# Mutating a nanobody against an acylphosphatase

The target was an acylphosphatase from the Parcubacteria group, a member of a family of small enzymes that hydrolyse acyl phosphates. The site lay where a helix runs alongside a beta strand.

Target sequence: MKTRLECVISGKVQGVFFRDFIQERAFELGLTGLVSNRHDGTVSFIAEGEKPQLEKLLVAAQAGPARAEVTNIDMQWLEPIGEFFTFSVVAGRE

Starting nanobody (VHH) sequence: QVQLVESGGGLVQAEGSLRLSCLVSGDIKLIIFMGWYRQAPGKQREFVARITSTGKVLYADSVRGRFTISKDNSKKTLYLQMGSLQPEDTAVYYCRLNSLGSYWGQGTQVTVSS

Backbone model:
């Protein structure tokens, strides 16, 4: 059964290849969605797929890439929309 | 079913010390990290410290060298040893468990008088 996970990631998370890290993990897990930088210094992502794979992406996001320092993740589990066909890194927005 | 209960807050003189505790209860399948956060009146909640399941620690710059985070897995308890307390440390302190879900305690008040 597919699910949707939306996260906002805080800490030293921009300028450390966080978005590329998330995209690589999501691709390996067969997940669709997007990841972007926000103007408040956070990274956000939306991912859709099977819940066990989304949980693995969440675990990876909390660890982050080597130079990241994650201090908080806000997460929301939602009904899937089915709007994504791949997992993209997108330009920052609020 | 997961519950976080903070204790150890109170009123303390500047330069004093307090030890906060956070007892974790319930069925927890995976812990990524646990942490302490604080919120002063009229301010946003801010990060204080966190410790990973393997014991790696991270501190906010404002508390580094004064505060020590630790855990006791056998007692399912997270600690924050706070030393050299200053009036600007006055806040409600919250325990948080980061796992596959978000869990917060109800908070414990720390008040540092001059």
């Amino acid at each position: 059964m597919k699910t949707r996970l939306e996260c906002v990631i805080s800490g030293k998370v921009q300028g450390v290849f966080f978005r590329d890290f998330i995209q690589e993990r999501a691709f390996e897990l067969g997940l669709t969605g997007l990841v972007s930088n926000r103007h408040d210094g956070t990274v956000s992502f939306i991912a859709e797929g099977e819940k066990p794979q989304l949980e693995k992406l969440l675990v990876a996001a909390q660890a982050g890439p080597a130079r990241a320092e994650v201090t908080n993740i806000d997460m929301q589990w939602l009904e899937p929309i089915g709007e994504f066909f791949t997992f993209s890194v997108v330009a920052g927005r609020e | 079913q997961v519950q976080l209960v903070e204790s150890g807050g109170g009123l303390v003189q500047a330069e004093g010390s307090l030890r906060l505790s956070c007892l974790v209860s319930g069925d927890i399948k995976l812990i990524i990290f646990m942490g302490w956060y604080r919120q002063a009146p009229g301010k946003q909640r801010e990060f204080v410290a966190r410790i990973t399941s393997t014991g790696k620690v991270l501190y906010a710059d404002s508390v580094r060298g004064r505060f020590t985070i630790s855990k006791d897995n056998s007692k399912k308890t997270l600690y924050l040893q706070m030393g050299s307390l200053q009036p600007e440390d006055t806040a409600v302190y919250y325990c948080r468990l980061n796992s596959l879900g978000s869990y917060w305690g109800q908070g414990t008040q720390v008040t540092v008088s001059s």

The site comprised the target's helix residues E55, L58, V59 and Q62, loop residues E69 and V70, and strand residues T71 to M75 and W77. Numbering is sequential along each chain and follows no antibody scheme. Every mutation was in one of the binder's variable loops, CDR1, CDR2 or CDR3. Nothing here was measured: structures and outcomes alike are computed predictions.

## Step 1: F33V and L100I

With F33V in CDR1 and L100I in CDR3, the nanobody was predicted to bind more weakly than the start. Both mutations introduced beta-branched hydrophobic side chains, but neither design could be placed reliably on the target, so contacts could not explain the difference. The start remained the current lead.

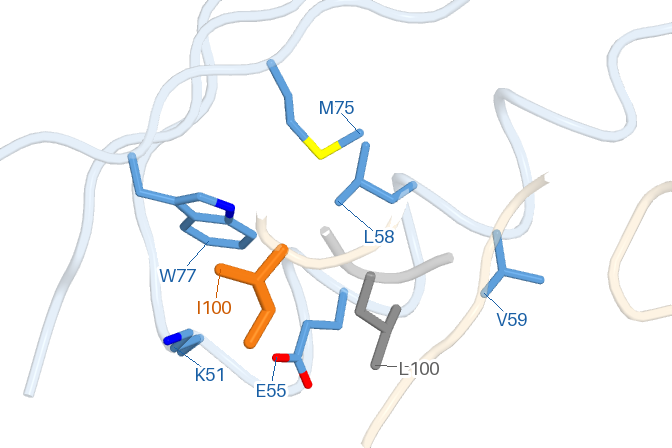
L100I is shown with the old side chain in gray, the new one in orange and target residues, including E55, V59 and W77, in blue. Here and below, any dashes link polar atoms that lie close in one sampled model; only those that persist from model to model count as bonds in the text.

## Step 2: I32M and L100F

Pairing I32M in CDR1 with L100F in CDR3 gave higher predicted affinity, and both were carried forward. A credible binding mode emerged. Binder M32 rested against target V59 and Q62, while binder F100 lay against target E55 and V59 and hydrogen-bonded through its backbone to target W77. Flexible methionine and a broad aromatic ring plausibly suited the exposed helix face, though their contributions could not be separated.

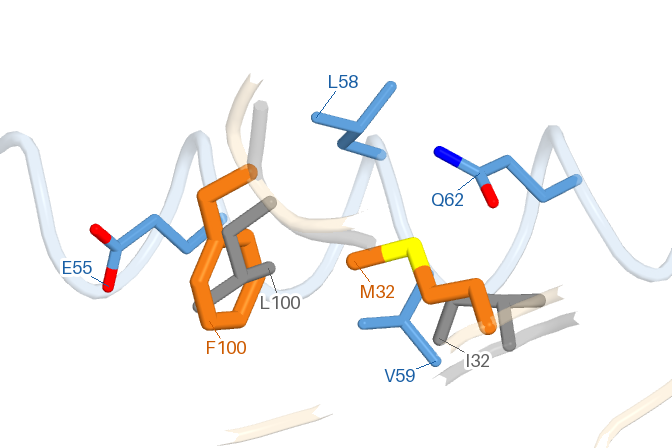
L100F and I32M are shown beside target E55, L58, V59 and Q62.

## Step 3: R96E

The CDR3 mutation R96E was expected to make a much weaker binder, and it was dropped. Binder R96 had formed a salt bridge with target D74 and hydrogen bonds to target N72 and the I73 backbone. With glutamate, the binding mode became uncertain. An acidic side chain cannot donate those hydrogen bonds and was probably repelled by the target's aspartate.

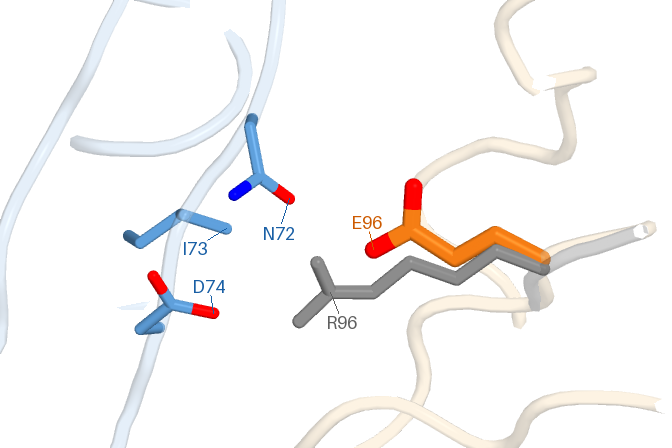
R96E is laid onto the earlier design's pose near target N72, I73 and D74.

## Step 4: F33L

With F33L alone in CDR1, the design was predicted to bind more tightly and became the current lead. Phenylalanine had touched target Q62 and V70, whereas leucine kept only Q62. Elsewhere, binder S102 gained a hydrogen bond to the target's I73 backbone. The smaller side chain may have let the nanobody settle better against the strand.

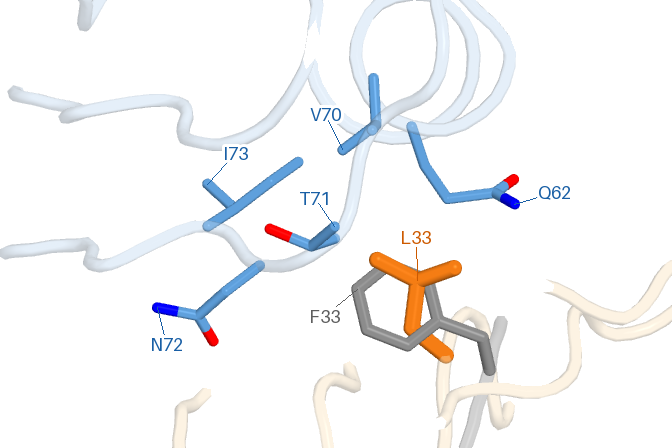
F33L is shown with target Q62 and V70 to I73.

## Step 5: F100L and G101I

Predicted affinity was lower after F100L and G101I in CDR3, so neither was kept. Binder L100 retained the contact with target E55 and the backbone bond to target W77, but no longer reached target V59. Binder G101 had grazed target M75, and isoleucine merely brushed M75 and W77. Reduced coverage of the helix was a plausible cost, despite new packing of binder R96 against target N72.

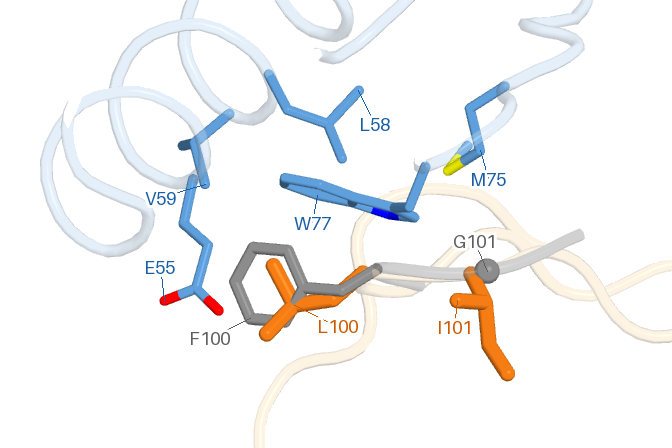
F100L and G101I are shown near target E55, V59, M75 and W77.

## Step 6: R50G and G101Y

The variant carrying R50G in CDR2 and G101Y in CDR3 was predicted to bind far more weakly and was discarded. It had no dependable placement. Glycine removed the binder arginine that had hydrogen-bonded to the target's V70 backbone, while tyrosine added bulk near target M75. Either could have been responsible.

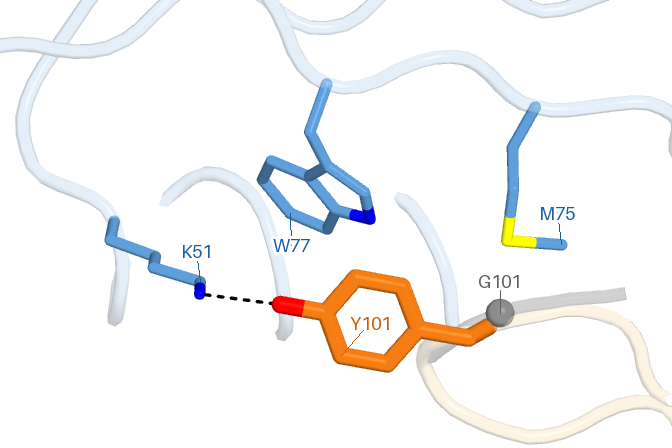
G101Y is shown with target K51, M75 and W77.

## Step 7: M32T and R96H

M32T in CDR1 together with R96H in CDR3 sharply lowered predicted affinity, leaving the current lead in place. Binder M32 had covered target L58, V59 and Q62, and binder R96 had engaged target N72 and D74. The variant's own contacts were uncertain. Both replacements are shorter, and histidine is mostly uncharged at neutral pH, so the hold on helix and strand alike may have suffered.

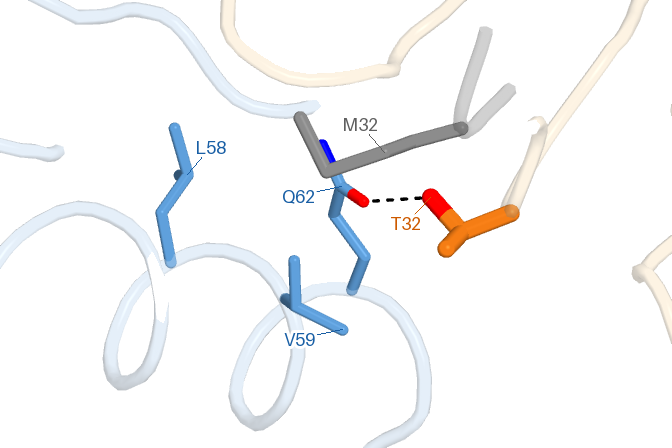
M32T is shown beside target L58, V59 and Q62.

## Step 8: R50W, R96P and S102R

Combining R50W in CDR2 with R96P and S102R in CDR3 was expected to give a far weaker binder, and none was retained. The old side chains had hydrogen-bonded to the target at V70, N72 and I73 respectively, and binder R96 had also paired with target D74. No trustworthy complex emerged. Lost polar contacts or a backbone distorted by proline could account for this.

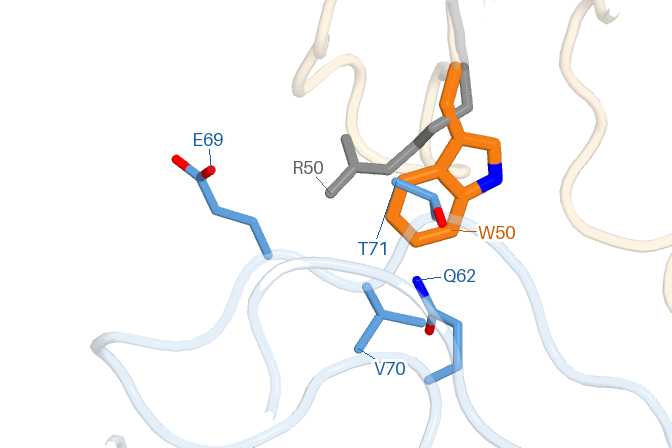
R50W is overlaid on the earlier design's pose near target Q62, E69, V70 and T71.

## Step 9: T54D and S102Q

With T54D in CDR2 and S102Q in CDR3, the nanobody was predicted to bind much more tightly and became the current lead. Binder S102 had bonded to the target's I73 backbone. The longer glutamine bonded to the target's M75 backbone instead and lay against target D74. Binder Y37, in the framework, gained a hydrogen bond to target N72, while binder R96 traded its bond to that residue for packing. Binder R50 also met target T71.

Binder position 54 made no lasting contact before or after. Glutamine was therefore the likelier contributor, although it was not tested alone.

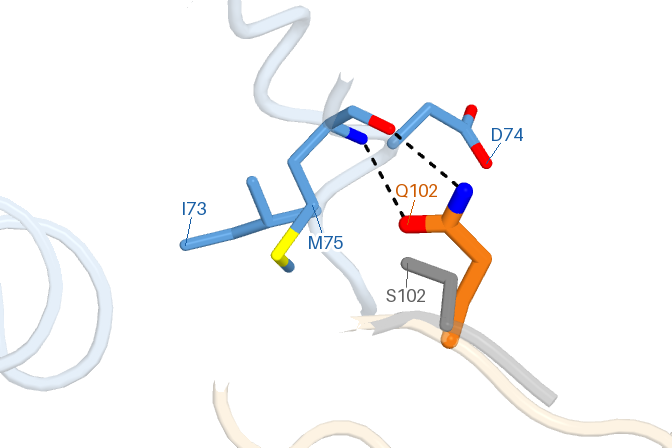
S102Q is shown alongside target I73, D74 and M75.

## Step 10: R96D and S99T

Predicted affinity was far lower with the CDR3 mutations R96D and S99T, which were set aside. The variant could not be positioned with confidence. Binder S99 had only skimmed target L58 and M75, whereas binder R96 had engaged target N72, I73 and D74. As in step 3, an acid facing the target's aspartate was the probable problem.

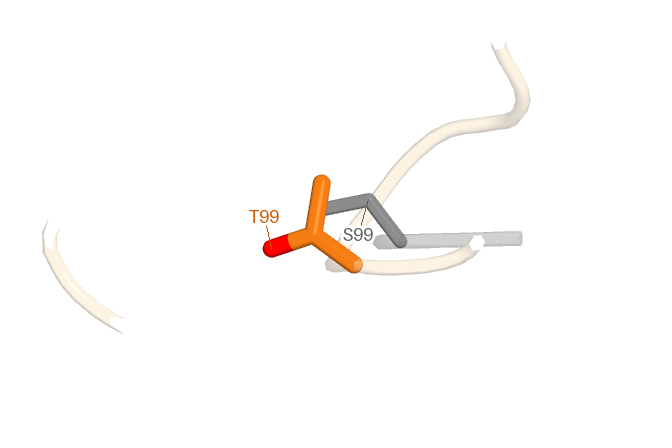
S99T is shown with no target residue close enough to be drawn.

## Step 11: K29R and K56R

After K29R in CDR1 and K56R in CDR2, the design was expected to be a weaker binder, so the current lead stood. Neither lysine had made a persistent contact. Binder R29 formed a salt bridge with target E55, and binder R56 grazed target A63. Binder R96 regained its bond to target N72, but binder Y37 lost its own, and binder Q102 stopped packing against target D74. These shifts along the strand may have outweighed the new charge pair.

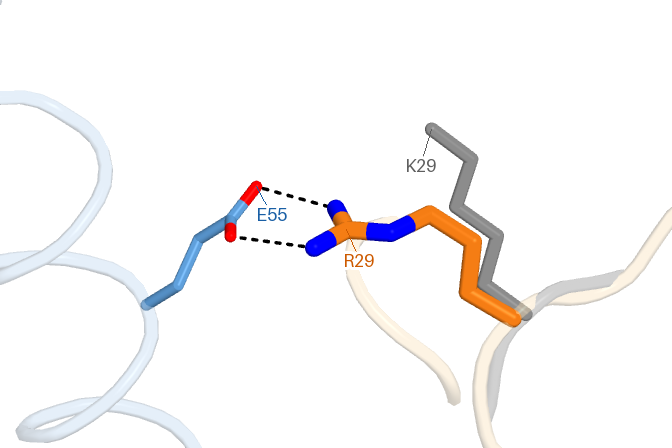
K29R is shown with target E55.

## Step 12: M32L, F100L and Q102N

M32L in CDR1 with F100L and Q102N in CDR3 gave much lower predicted affinity, and none was kept. Binder L32 still covered the helix, even adding target L58. Binder L100 again lost target V59, although binder L30 now touched it. Binder N102 only skimmed the strand, without the bond to the target's M75 backbone, and binder Y37 and R50 lost their contacts with target N72 and T71 respectively. Asparagine, a methylene shorter than glutamine, may have lacked the necessary reach.

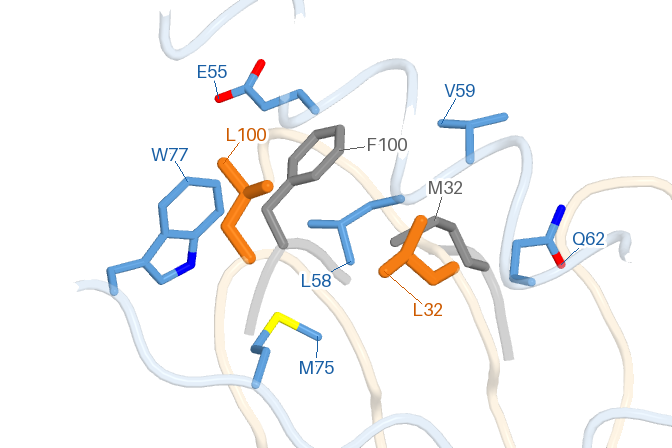
F100L and M32L are shown near target E55, L58, V59, Q62 and W77.

## Step 13: L33T and G101L

The design with L33T in CDR1 and G101L in CDR3 was predicted to bind more weakly and was not adopted. Threonine preserved the contact with target Q62, and binder L101 lightly touched target M75 and W77. Binder Y37 and R96 added contacts with target N72, and the binder's own L58 met target T71. The contacts did not explain the decline.

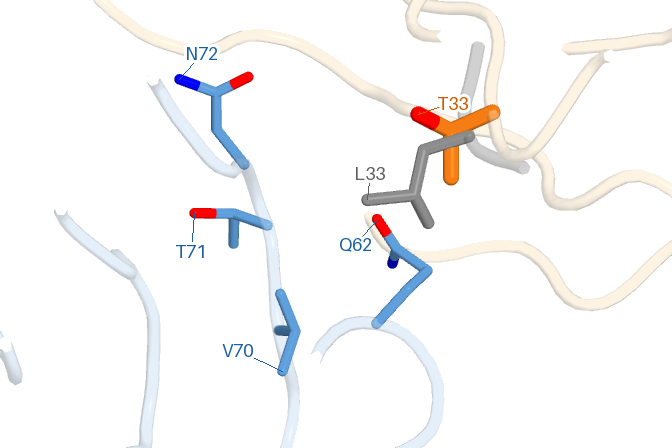
L33T is shown with target Q62, V70, T71 and N72.

## Step 14: L33M and S99N

L33M in CDR1 plus S99N in CDR3 lowered predicted affinity, and the current lead was unchanged. Methionine lay against target Q62 as leucine had. Binder N99 grazed target M75 but lost serine's faint touch on target L58. Binder R96 gained a bond to target N72, while binder Q102 lost its packing against target D74, a possible but unproven cause.

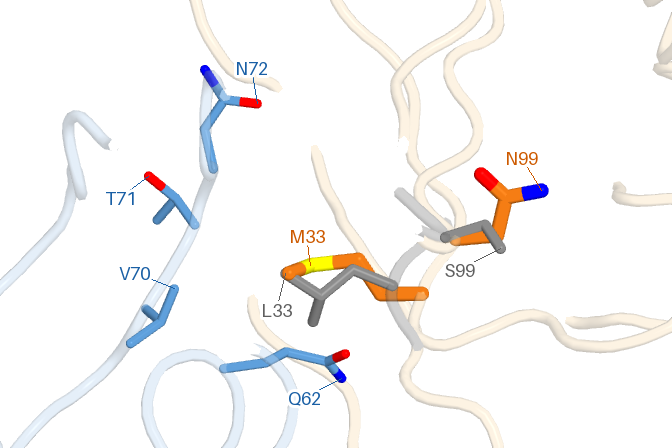
L33M and S99N are shown with target Q62 and V70 to N72.

## Step 15: L58T, F100Y and G101R

With L58T in CDR2 and F100Y and G101R in CDR3, the nanobody was expected to be a much weaker binder, and the mutations were dropped. Binder L58 had rested on target E69, binder F100 had covered target E55, L58 and V59, and binder G101 had brushed target M75. The variant's placement was unreliable. Each mutation added polarity, which may have disturbed the packing, but none could be singled out.

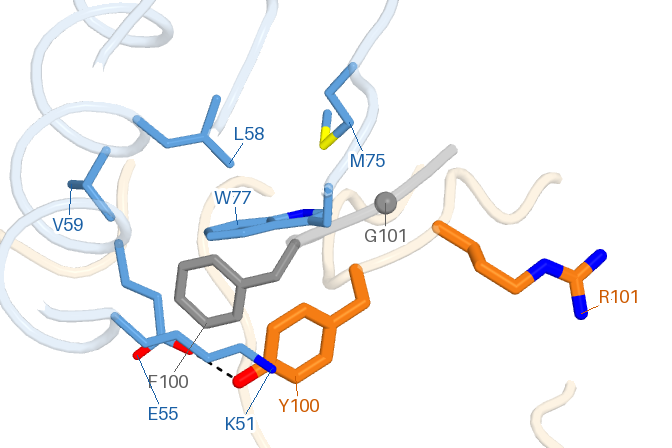
F100Y and G101R are shown near target E55, L58, V59, M75 and W77.

## Step 16: Q102L

On its own, Q102L in CDR3 made predicted affinity far lower, so glutamine stayed. Glutamine had lain against target D74 and bonded to the target's M75 backbone, whereas leucine yielded no clear binding mode. Leucine is similar in bulk but its side chain cannot hydrogen-bond, suggesting that this position needed a polar partner for the strand.

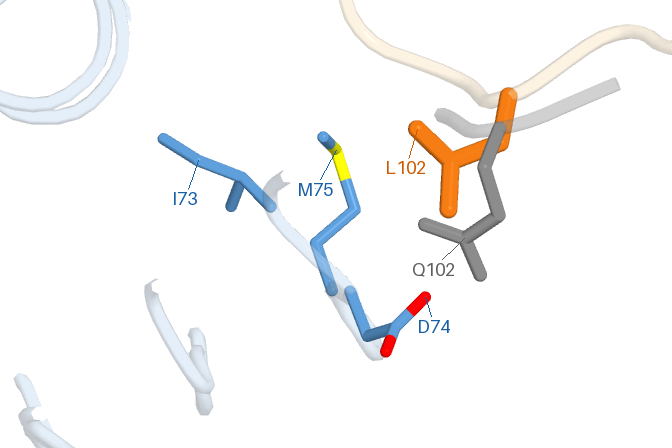
Q102L is shown beside target I73, D74 and M75.

## Step 17: S99M, F100K and Q102H

The CDR3 combination S99M, F100K and Q102H was predicted to bind much more weakly and went no further. Its contacts could not be assigned with confidence. Methionine enlarged a residue that had scarcely met the target, lysine put a charge where the ring had covered target L58 and V59, and histidine replaced the amide bonded to target M75. Any of these might have been costly.

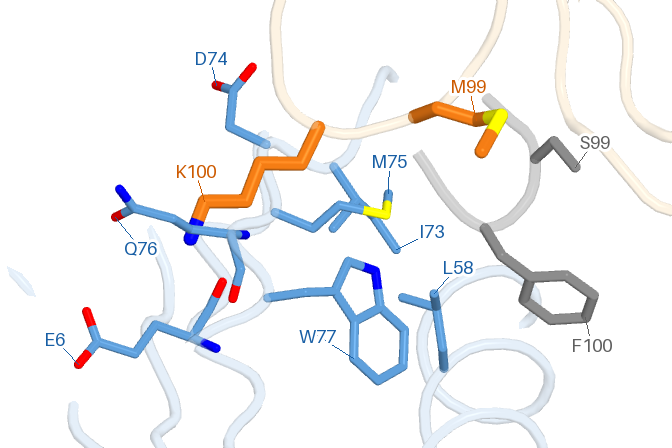
F100K and S99M are laid onto the earlier design's pose near target L58 and I73 to W77.

## Step 18: L33Q and S53T

L33Q in CDR1 and S53T in CDR2 were expected to produce a weaker binder, and neither was carried forward. Binder Q33 still lay against target Q62 and added hydrogen bonds to it and to the target's T71 backbone. Binder position 53 had no stable contact either way. Binder L58 and R96 gained contacts, but binder Y37 lost its bond to target N72 and binder Q102 its packing against target D74. The new bonds may not have repaid those losses and the cost of stripping water from an amide.

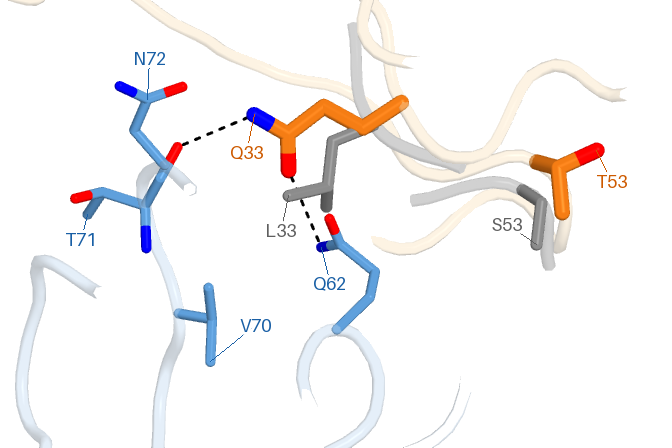
L33Q and S53T are shown with target Q62, V70, T71 and N72.

## Step 19: I28V, K29R and I31F

With I28V, K29R and I31F in CDR1, the design was predicted to bind more tightly and became the current lead. None of the old residues had touched the target consistently, and neither did binder V28 or F31. Binder R29 formed a salt bridge with target E55, while binder L33 and N98 gained packing against target N72 and I73 respectively. Unlike in step 11, the salt bridge came without losses along the strand. The neighbouring mutations may have adjusted the loop, or the absence of K56R may have mattered.

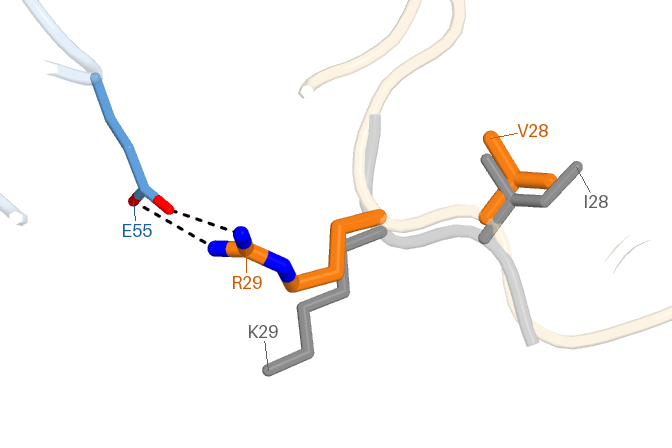
K29R and I28V are shown with target E55.

## The final design and the target's preferences

The step 19 design was the best overall and was expected to be a far stronger binder than the start, with a confidently modelled interface. It carried I28V, K29R, I31F, I32M, F33L, T54D, L100F and S102Q.

Final sequence: QVQLVESGGGLVQAEGSLRLSCLVSGDVRLFMLMGWYRQAPGKQREFVARITSDGKVLYADSVRGRFTISKDNSKKTLYLQMGSLQPEDTAVYYCRLNSFGQYWGQGTQVTVSS

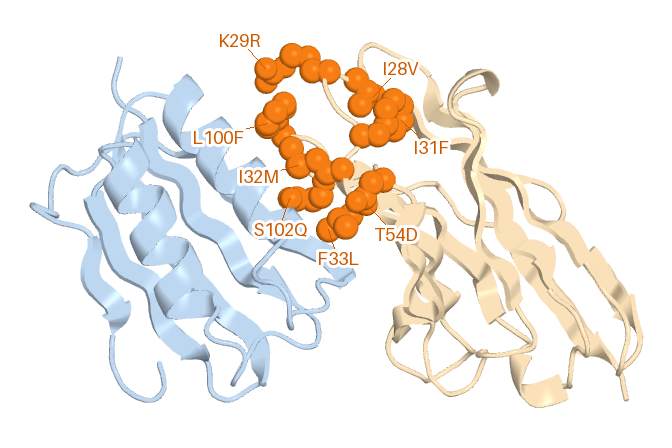
The whole final complex is shown with the target in pale blue, the binder in pale orange and side chains that differ from the start as orange spheres.

Along the target's strand, the predictions favored long polar side chains. The clearest cases, each tested by a lone mutation, were binder R96, which paired with target D74 and bonded to the I73 backbone, and binder Q102, which reached the target's M75 backbone. Binder Y37, R50 and N98 extended this hydrogen-bond network, while binder F47 and L58 rested against target T71 and E69 respectively.

On the target's helix, the predictions favored hydrophobic cover from binder M32 and F100 around target V59, and leucine at binder position 33 beside target Q62. Binder R29 opposite target E55 was part of a gain only when the strand contacts survived.

The predictions argued against an acid at binder position 96 and leucine at 102. Less conclusively, since these mutations always came with others, they also disfavored replacing binder R50 or F100 and enlarging binder S99 or G101. Overall, they favored preserving the strand network and helix packing together over adding a new contact at the expense of either.